User: The target is a YfiR family protein from Rhizobacter sp., possibly a single domain of it: MSVIARRWTRLLALLAALGAAPAWAVDPQELKAAIVFNLLLFVEWPADAVAGSTVSLVLCVSPSNALNAPLKALQGRPVRSQLLDVRELPAGASRAVCHAVYLDAADTARQAGAKLELAAMALVISDDVESPSPQSAIVLRHVGGRMGFDVNLEAARQARLQFSSKLLRLARRVNDR
The starting minibinder is: MSDDFSAKNYTREEKKQILRDFLTYFMGKDEDGDLSDDDIEAWLEEFDQDDNSMIDLFYKAGEEAKRLLNR

A model of the two together, with the target as the first chain:
């Protein structure tokens, strides 16, 4: 009697149980847009900033910027006594009516090449780029898997912006030059 | 774990904890010393309205950051 006891009840069919992404995964662009919006709450513009808008706080972002859609989803949210108005940053050199501008790497390169001009009193917020615009008063930074922001006080002074001390305490770095 | 994110279901103290966790774990403020309760209150005053959508986003970001750091 020869029974080939090749009993491999191999039940390593356990590869199924995976791949279910957590339902609470965060969209990085949506989160970054929320951070940018909250930074606006701590900034005061001079009374003569950007003529023609006392009801709206105008935030400009390029059509191709990854934050365009998530920032536009915040349209109409209150910023103190004003309402957020998200507009497209013009493609050309003409000045836009913007209280704030969000720049990505492509926008920064356009500005360096003189293909984009920004109002002198705009709050410029830069994405994490190696060589941000000299006008960038706030620069987002990714460090060690976390996100923070740096403040350039010289840029803020040149734009005549007032930053709340509570904003400065949240900054990763505050540079005075 | 309850998924009720409406403004009426978060106490003010719960919102403060959500913001503290977000600033500590996602924004990395744990290495610069402690955020004071006054700092958190200042942030919360800007959000202490019926707008839970940003609080929910910060909660999720803070929880994800804690999970990644606690491995």
């Amino acid at each position: 009697m020869s029974v080939i006891a090749r009993r491999w009840t191999r039940l390593l069919a356990l590869l199924a149980a995976l791949g279910a992404a957590p339902a609470w995964a965060v969209d990085p662009q949506e989160l970054k847009a929320a951070i940018v919006f909250n930074l606006l709450l701590f900034v005061e513009w001079p009374a003569d900033a950007v003529a023609g808008s006392t009801v709206s706080l105008v935030l400009c972002v390029s059509p191709s910027n990854a934050l365009n859609a998530p920032l536009k989803a915040l349209q109409g949210r209150p910023v103190r006594s004003q309402l957020l108005d998200v507009r497209e940053l013009p493609a050309g050199a003409s000045r836009a009516v913007c209280h704030a501008v969000y720049l990505d790497a492509a926008d920064t390169a356009r500005q360096a090449g003189a293909k984009l001009e920004l109002a002198a009193m705009a709050l410029v917020i830069s994405d994490d780029v190696e060589s941000p615009s000299p006008q960038s008063a706030i620069v987002l930074r990714h460090v060690g898997g976390r996100m923070g922001f740096d403040v350039n006080l010289e840029a803020a002074r040149q734009a005549r912006l007032q930053f709340s001390s509570k904003l400065l305490r949240l900054a990763r770095r505050v540079n005075d030059r | 774990m309850s998924d009720d994110f409406s403004a009426k279901n978060y106490t003010r103290e719960e919102k403060k904890q959500i913001l503290r966790d977000f600033l500590t774990y996602f924004m990395g403020k744990d290495e610069d010393g402690d955020l004071s309760d006054d700092d958190i209150e200042a942030w919360l005053e800007e959000f202490d309205q019926d707008d839970n959508s940003m609080i929910d986003l910060f909660y999720k970001a803070g929880e994800e950051a804690k999970r990644l750091l606690n491995r």
Where does it sit?

Advisor: Binder helices 2, 3 and 4 cover a largely hydrophobic site that includes target Leu31, Ile35, Phe37, Phe42, Met147 and Leu170. Target Arg77, Arg146, Lys166 and Arg169 add positive charge. Every structure and binding outcome here comes from computation, not from experiment.

User: What happens with K29R and F58M?

Advisor: The modelled interaction gets much weaker, with no reliable placement of the binder. Originally, binder loop residue Lys29 hydrogen-bonds to the backbone of target Arg169 and Ala171, while Phe58 in helix 4 rests on target Leu31, Ala34 and Asn38. A bulkier charged tip or the missing ring could be responsible.

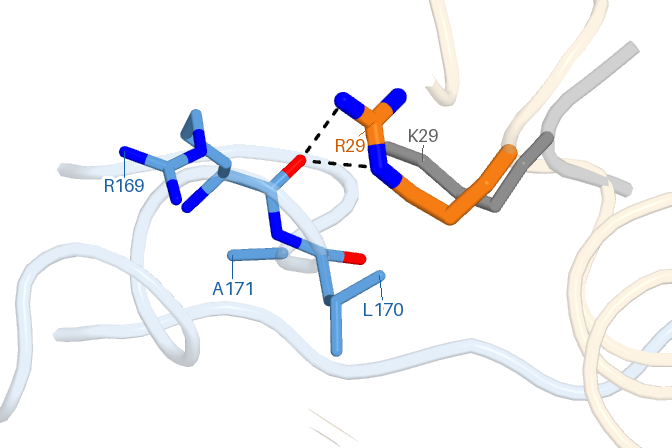
K29R beside target Arg169, Leu170 and Ala171, with the old side chain gray, the new one orange and target residues blue. Only one of the repeated predictions is pictured each time, with dashes for its possible hydrogen bonds; the description keeps to bonds found in a majority of the models.

User: What about F47H, D51S and L69Q?

Advisor: These are predicted to be very damaging, leaving the binding mode uncertain. The candidate puts a more polar ring where binder Phe47 meets target Asn38, removes the charge pairing binder Asp51 with target Arg77, and replaces a leucine that grazes target Arg146. Their effects cannot be separated here.

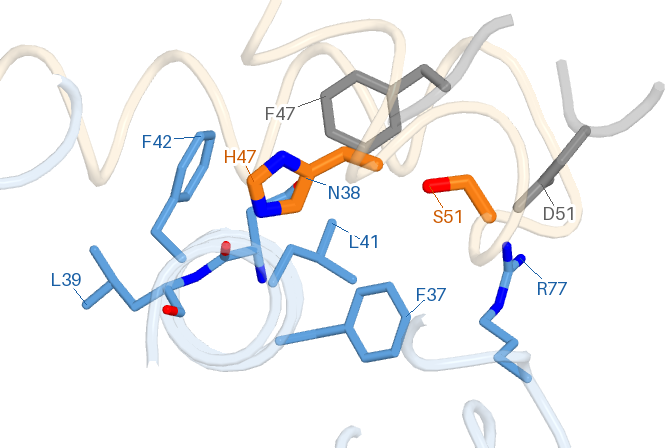
F47H and D51S, overlaid on the earlier pose, near target Asn38, Phe42 and Arg77.

User: And D38Y with E64G?

Advisor: Predicted affinity decreases sharply, and no dependable pose emerges. Binder Asp38 has no consistent target contact and Glu64 only brushes target Ala25 and Val26, so contacts explain little. Glycine may destabilize helix 4.

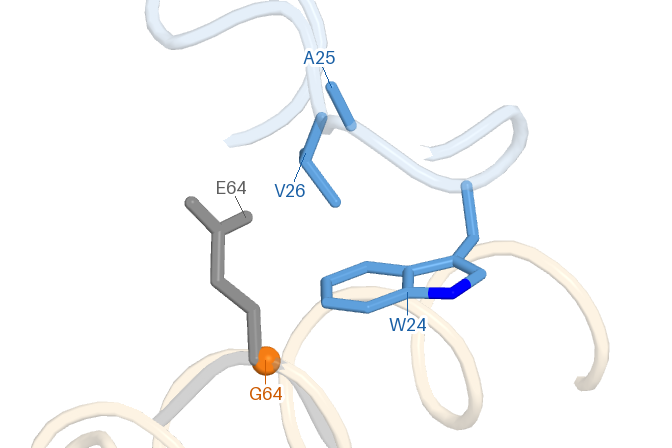
E64G, overlaid on the earlier pose, near target Trp24, Ala25 and Val26.

User: How do F26V and N52P fare?

Advisor: They are expected to help, and this becomes the best design so far. In helix 2, binder Val26 gives up the phenylalanine's packing on target Leu31 and Met147 but keeps the backbone hydrogen bond to Met147. Position 52 stays clear of the target. The contacts do not explain the gain, though proline may stabilize the start of helix 4.

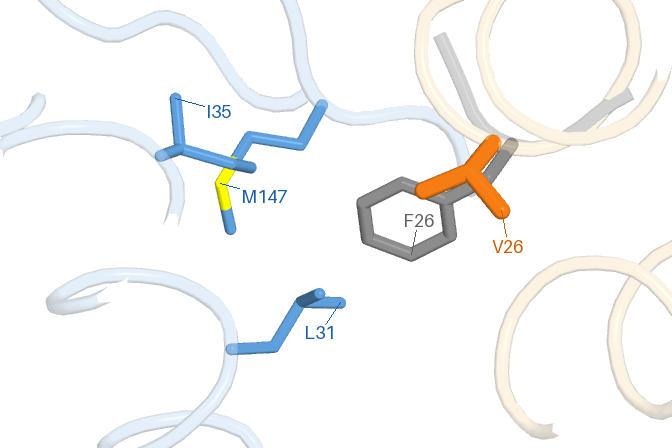
F26V beside target Leu31, Ile35 and Met147.

User: What do F47M and L69Q do on that background?

Advisor: The modelled interaction gets stronger, so both carry forward. Binder Met47 touches target Asn38 more lightly than phenylalanine does, while binder Trp43 leaves target Lys166 and Leu170 to pack against and hydrogen-bond with Asn38. The flexible methionine may make room for it. Binder Gln69 also hydrogen-bonds to target Arg146, which leucine's side chain cannot do. Either mutation could contribute.

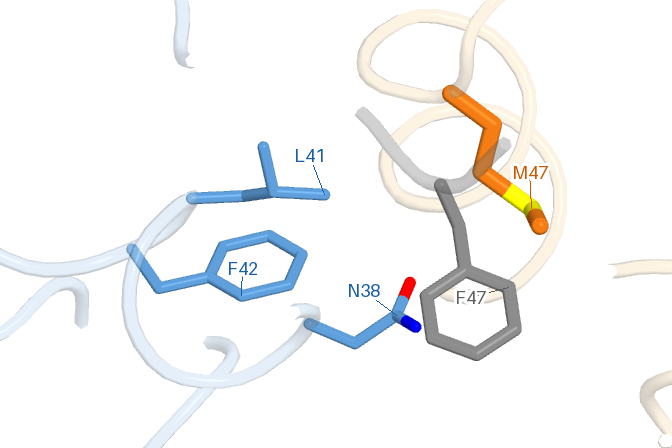
F47M beside target Asn38, Leu41 and Phe42.

User: Suppose we add E64L and Q69W.

Advisor: That is expected to hurt badly. Binder Glu64 loses its hydrogen bond to the backbone of target Val26, and leucine only skims target Trp24. Binder Trp69 trades the bond to target Arg146 for packing on Gly145. Hydrophobic groups seem poor substitutes for these polar links.

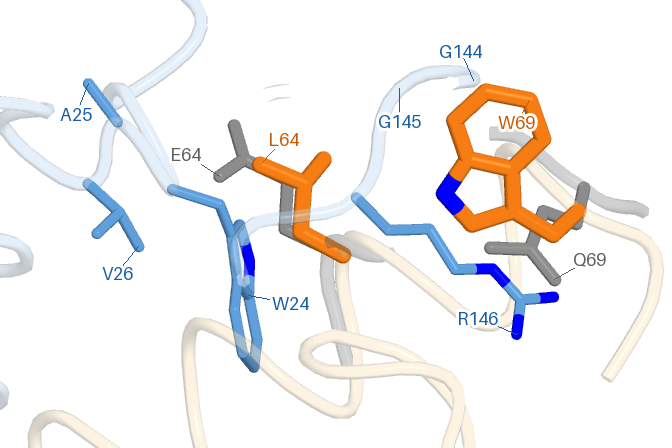
Q69W and E64L near target Trp24, Val26, Gly145 and Arg146.

User: What about M27V with E64I?

Advisor: A large decrease in affinity is predicted, without a trustworthy pose. In the best design so far, binder Met27 reaches target Met147 and Phe149, and valine may be too short for that. Isoleucine also cannot replace Glu64's side-chain hydrogen bond.

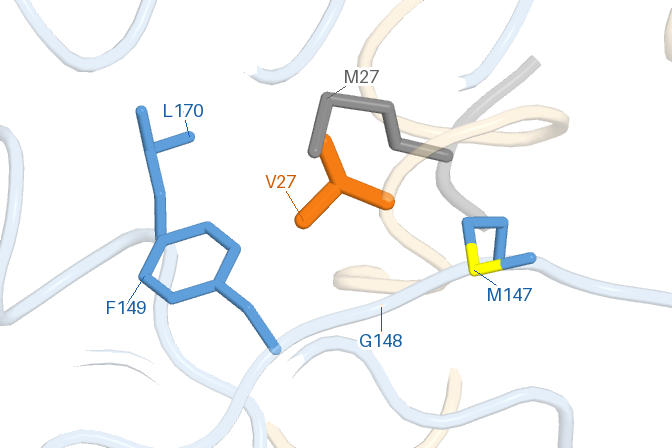
M27V near target Met147, Phe149 and Leu170.

User: And L57M, F58I and Q69R?

Advisor: The modelled interaction weakens greatly. Binder Met57 still lies against target Glu30, but Ile58 loses the ring's contacts with target Leu31, Ala34 and Asn38. Binder Arg69 replaces a hydrogen bond with a positive charge beside target Arg146, and binder Trp43 leaves Asn38. Lost packing and repulsion are both plausible causes.

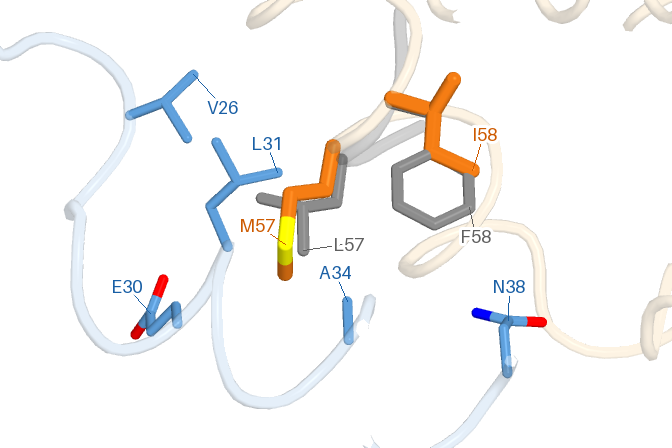
L57M and F58I near target Glu30, Leu31, Ala34 and Asn38.

User: How does F22L with L57D turn out?

Advisor: The pair is predicted to be severely damaging, and the binder's position becomes uncertain. Binder Phe22 normally covers target Leu31 and Ile35, which leucine may do less well. Binder Leu57 rests on target Glu30, where aspartate would probably be repelled.

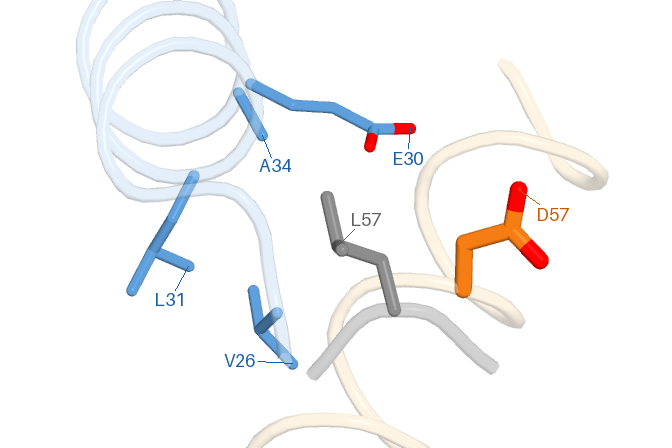
L57D, overlaid on the earlier pose, near target Val26, Glu30 and Leu31.

User: What comes of A61R and R67S?

Advisor: Predicted affinity falls steeply. Binder Arg61 gains a salt bridge with target Glu30 but loses alanine's contact with Leu31, and binder Phe58 comes off Leu31 and Ala34. Binder Ser67 packs against target Trp24, which arginine only grazes. The long Arg61 may disturb the snug fit of helix 4, outweighing its salt bridge.

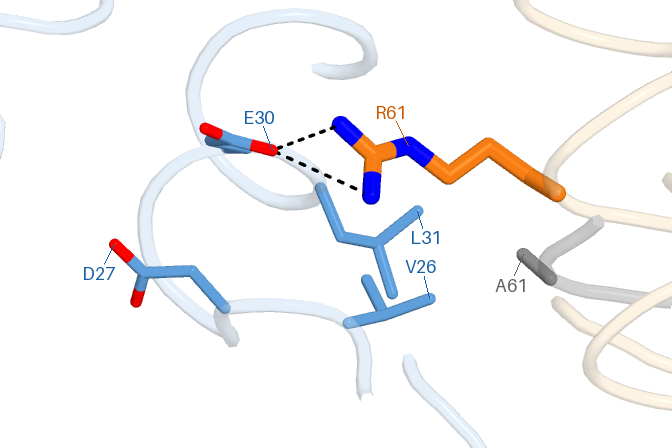
A61R beside target Val26, Glu30 and Leu31.

User: What about Y25R, K60R and E64D?

Advisor: They are predicted to be tolerated, without displacing the best design so far. Binder position 25 loses its backbone hydrogen bond to target Arg146, while Arg60 settles against target Val26. Binder Asp64 bonds to the backbone of target Ala25 and Val26, suggesting that a shorter acid can do glutamate's job.

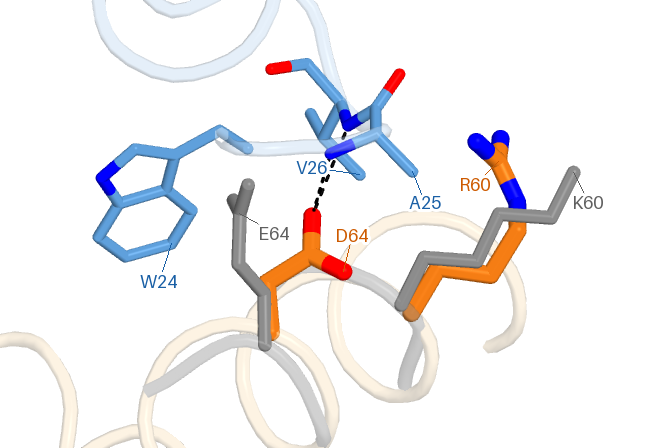
E64D and K60R near target Trp24, Ala25 and Val26.

User: And L23F, E46Y and K60R?

Advisor: Predicted affinity is essentially unchanged, so none is kept. Binder Phe23 meets target Leu170 as leucine does, and position 60 remains peripheral. Binder Tyr46 extends glutamate's contact with target Leu41 to Phe42, but binder Trp43 loses its hydrogen bond to target Asn38. Gains and losses may cancel.

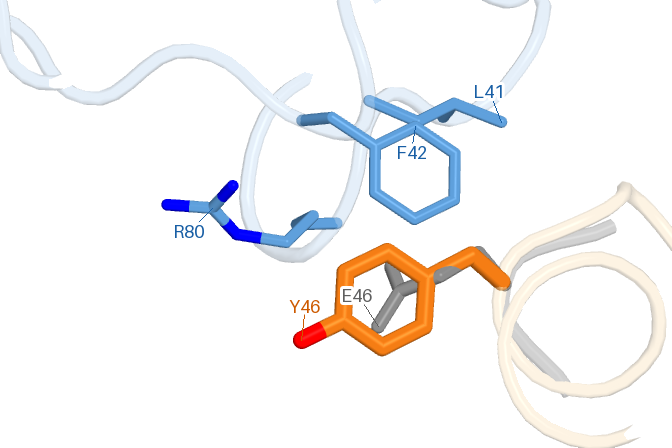
E46Y near target Leu41, Phe42 and Arg80.

User: What do A42Y, E46L and D50S do?

Advisor: They are predicted to be advantageous, giving a new best design so far. All lie in helix 3. Binder Tyr42 keeps alanine's contact with target Lys166 and adds Phe42, while binder Leu46 covers target Leu41 and Phe42. Binder Ser50, unlike aspartate, nestles against target Phe37 and Leu41 and hydrogen-bonds to the backbone of Pro78. Binder Asp39 also gains a salt bridge with target Lys166. Uncharged side chains probably suit this hydrophobic patch, though no single mutation can be credited.

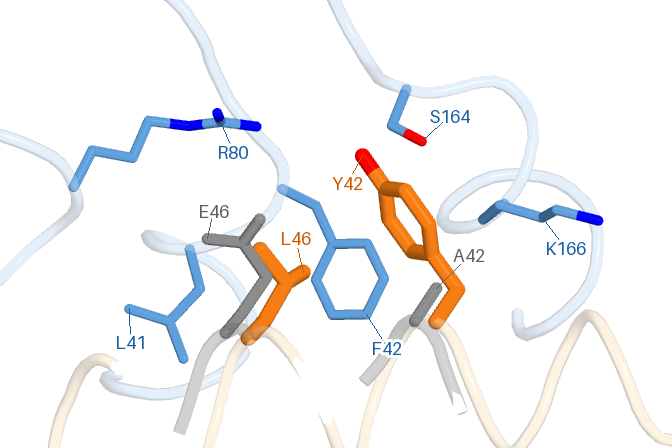
A42Y and E46L near target Leu41, Phe42 and Lys166.

User: How about D51F and S53E?

Advisor: The modelled interaction stays about level, and neither is adopted. Binder Phe51 exchanges the salt bridge with target Arg77 for packing on Leu74 and Arg77, which may compensate. Binder Glu53 only brushes Arg77, and Ser50 loses its bond to target Pro78.

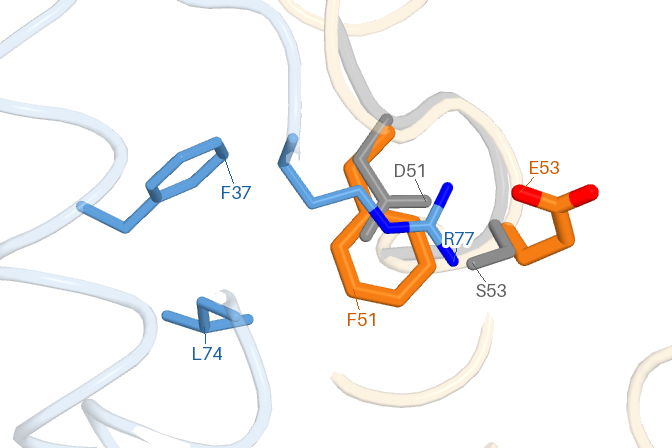
D51F and S53E near target Phe37, Leu74 and Arg77.

User: And S53E with L68R?

Advisor: This candidate is expected to be neutral and is not retained. Neither helix 4 position has a lasting target contact before or after, which probably explains why added charges matter little.

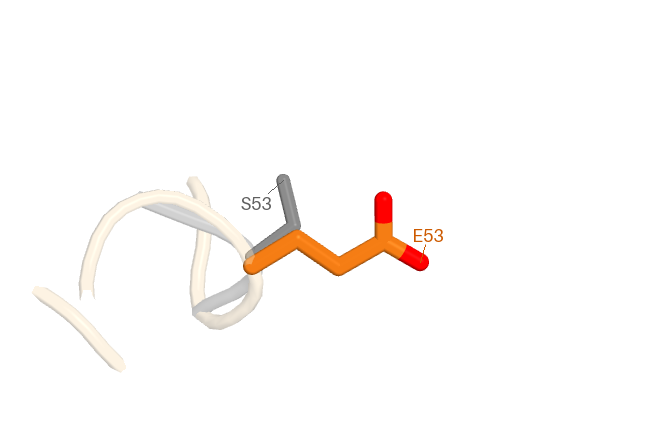
S53E, with no target residue close enough to be drawn.

User: What happens with Q49K and L57I?

Advisor: Both together are predicted to be tolerated, leaving the best design so far in place. Binder Lys49 grazes target Pro78 just as glutamine does. Binder Ile57 preserves leucine's contacts with target Val26, Glu30 and Leu31 and adds Ala34, consistent with a conservative hydrophobic swap.

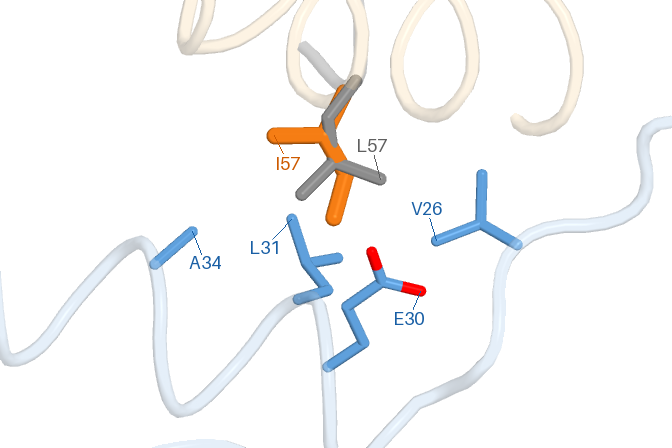
L57I beside target Val26, Glu30, Leu31 and Ala34.

User: Which design is best overall?

Advisor: It combines F26V, N52P, F47M, L69Q, A42Y, E46L and D50S. Its modelled interaction is far stronger than the starting design's, and its interface is confidently predicted.
Its sequence is: MSDDFSAKNYTREEKKQILRDFLTYVMGKDEDGDLSDDDIEYWLELMDQSDPSMIDLFYKAGEEAKRLQNR

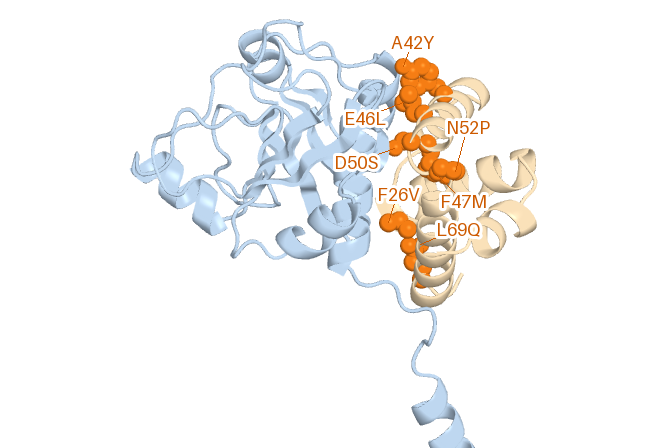
The final complex, with the target pale blue, the binder pale orange and side chains that differ from the start as orange spheres.

User: What does this target want from a binder?

Advisor: The predictions favor hydrophobic cover around target Leu31, supplied by binder Phe22, Phe58, a small Ala61 and leucine or isoleucine at 57. Binder Met27 reaches target Met147 and Phe149, while Val26 pairs with the Met147 backbone. On helix 3, they favor Tyr42, Leu46 and a small polar Ser50 over target Phe37, Leu41 and Phe42, with binder Trp43 bonding to target Asn38.

Around the edge, they favor binder Lys29 against the backbone of target Arg169 and Ala171, Asp39 facing target Lys166 and Arg169, and an acid at binder 64 for the target Val26 backbone. Gln69 is part of a favorable pair, although its bond to target Arg146 is not evident in the final model.

They argue against like charges beside target Glu30 or Arg146, replacing the binder's Phe22 or Phe58 rings, bulk at 61, and glycine or hydrophobic residues at 64. Because mutations come in groups, each of these preferences remains an inference.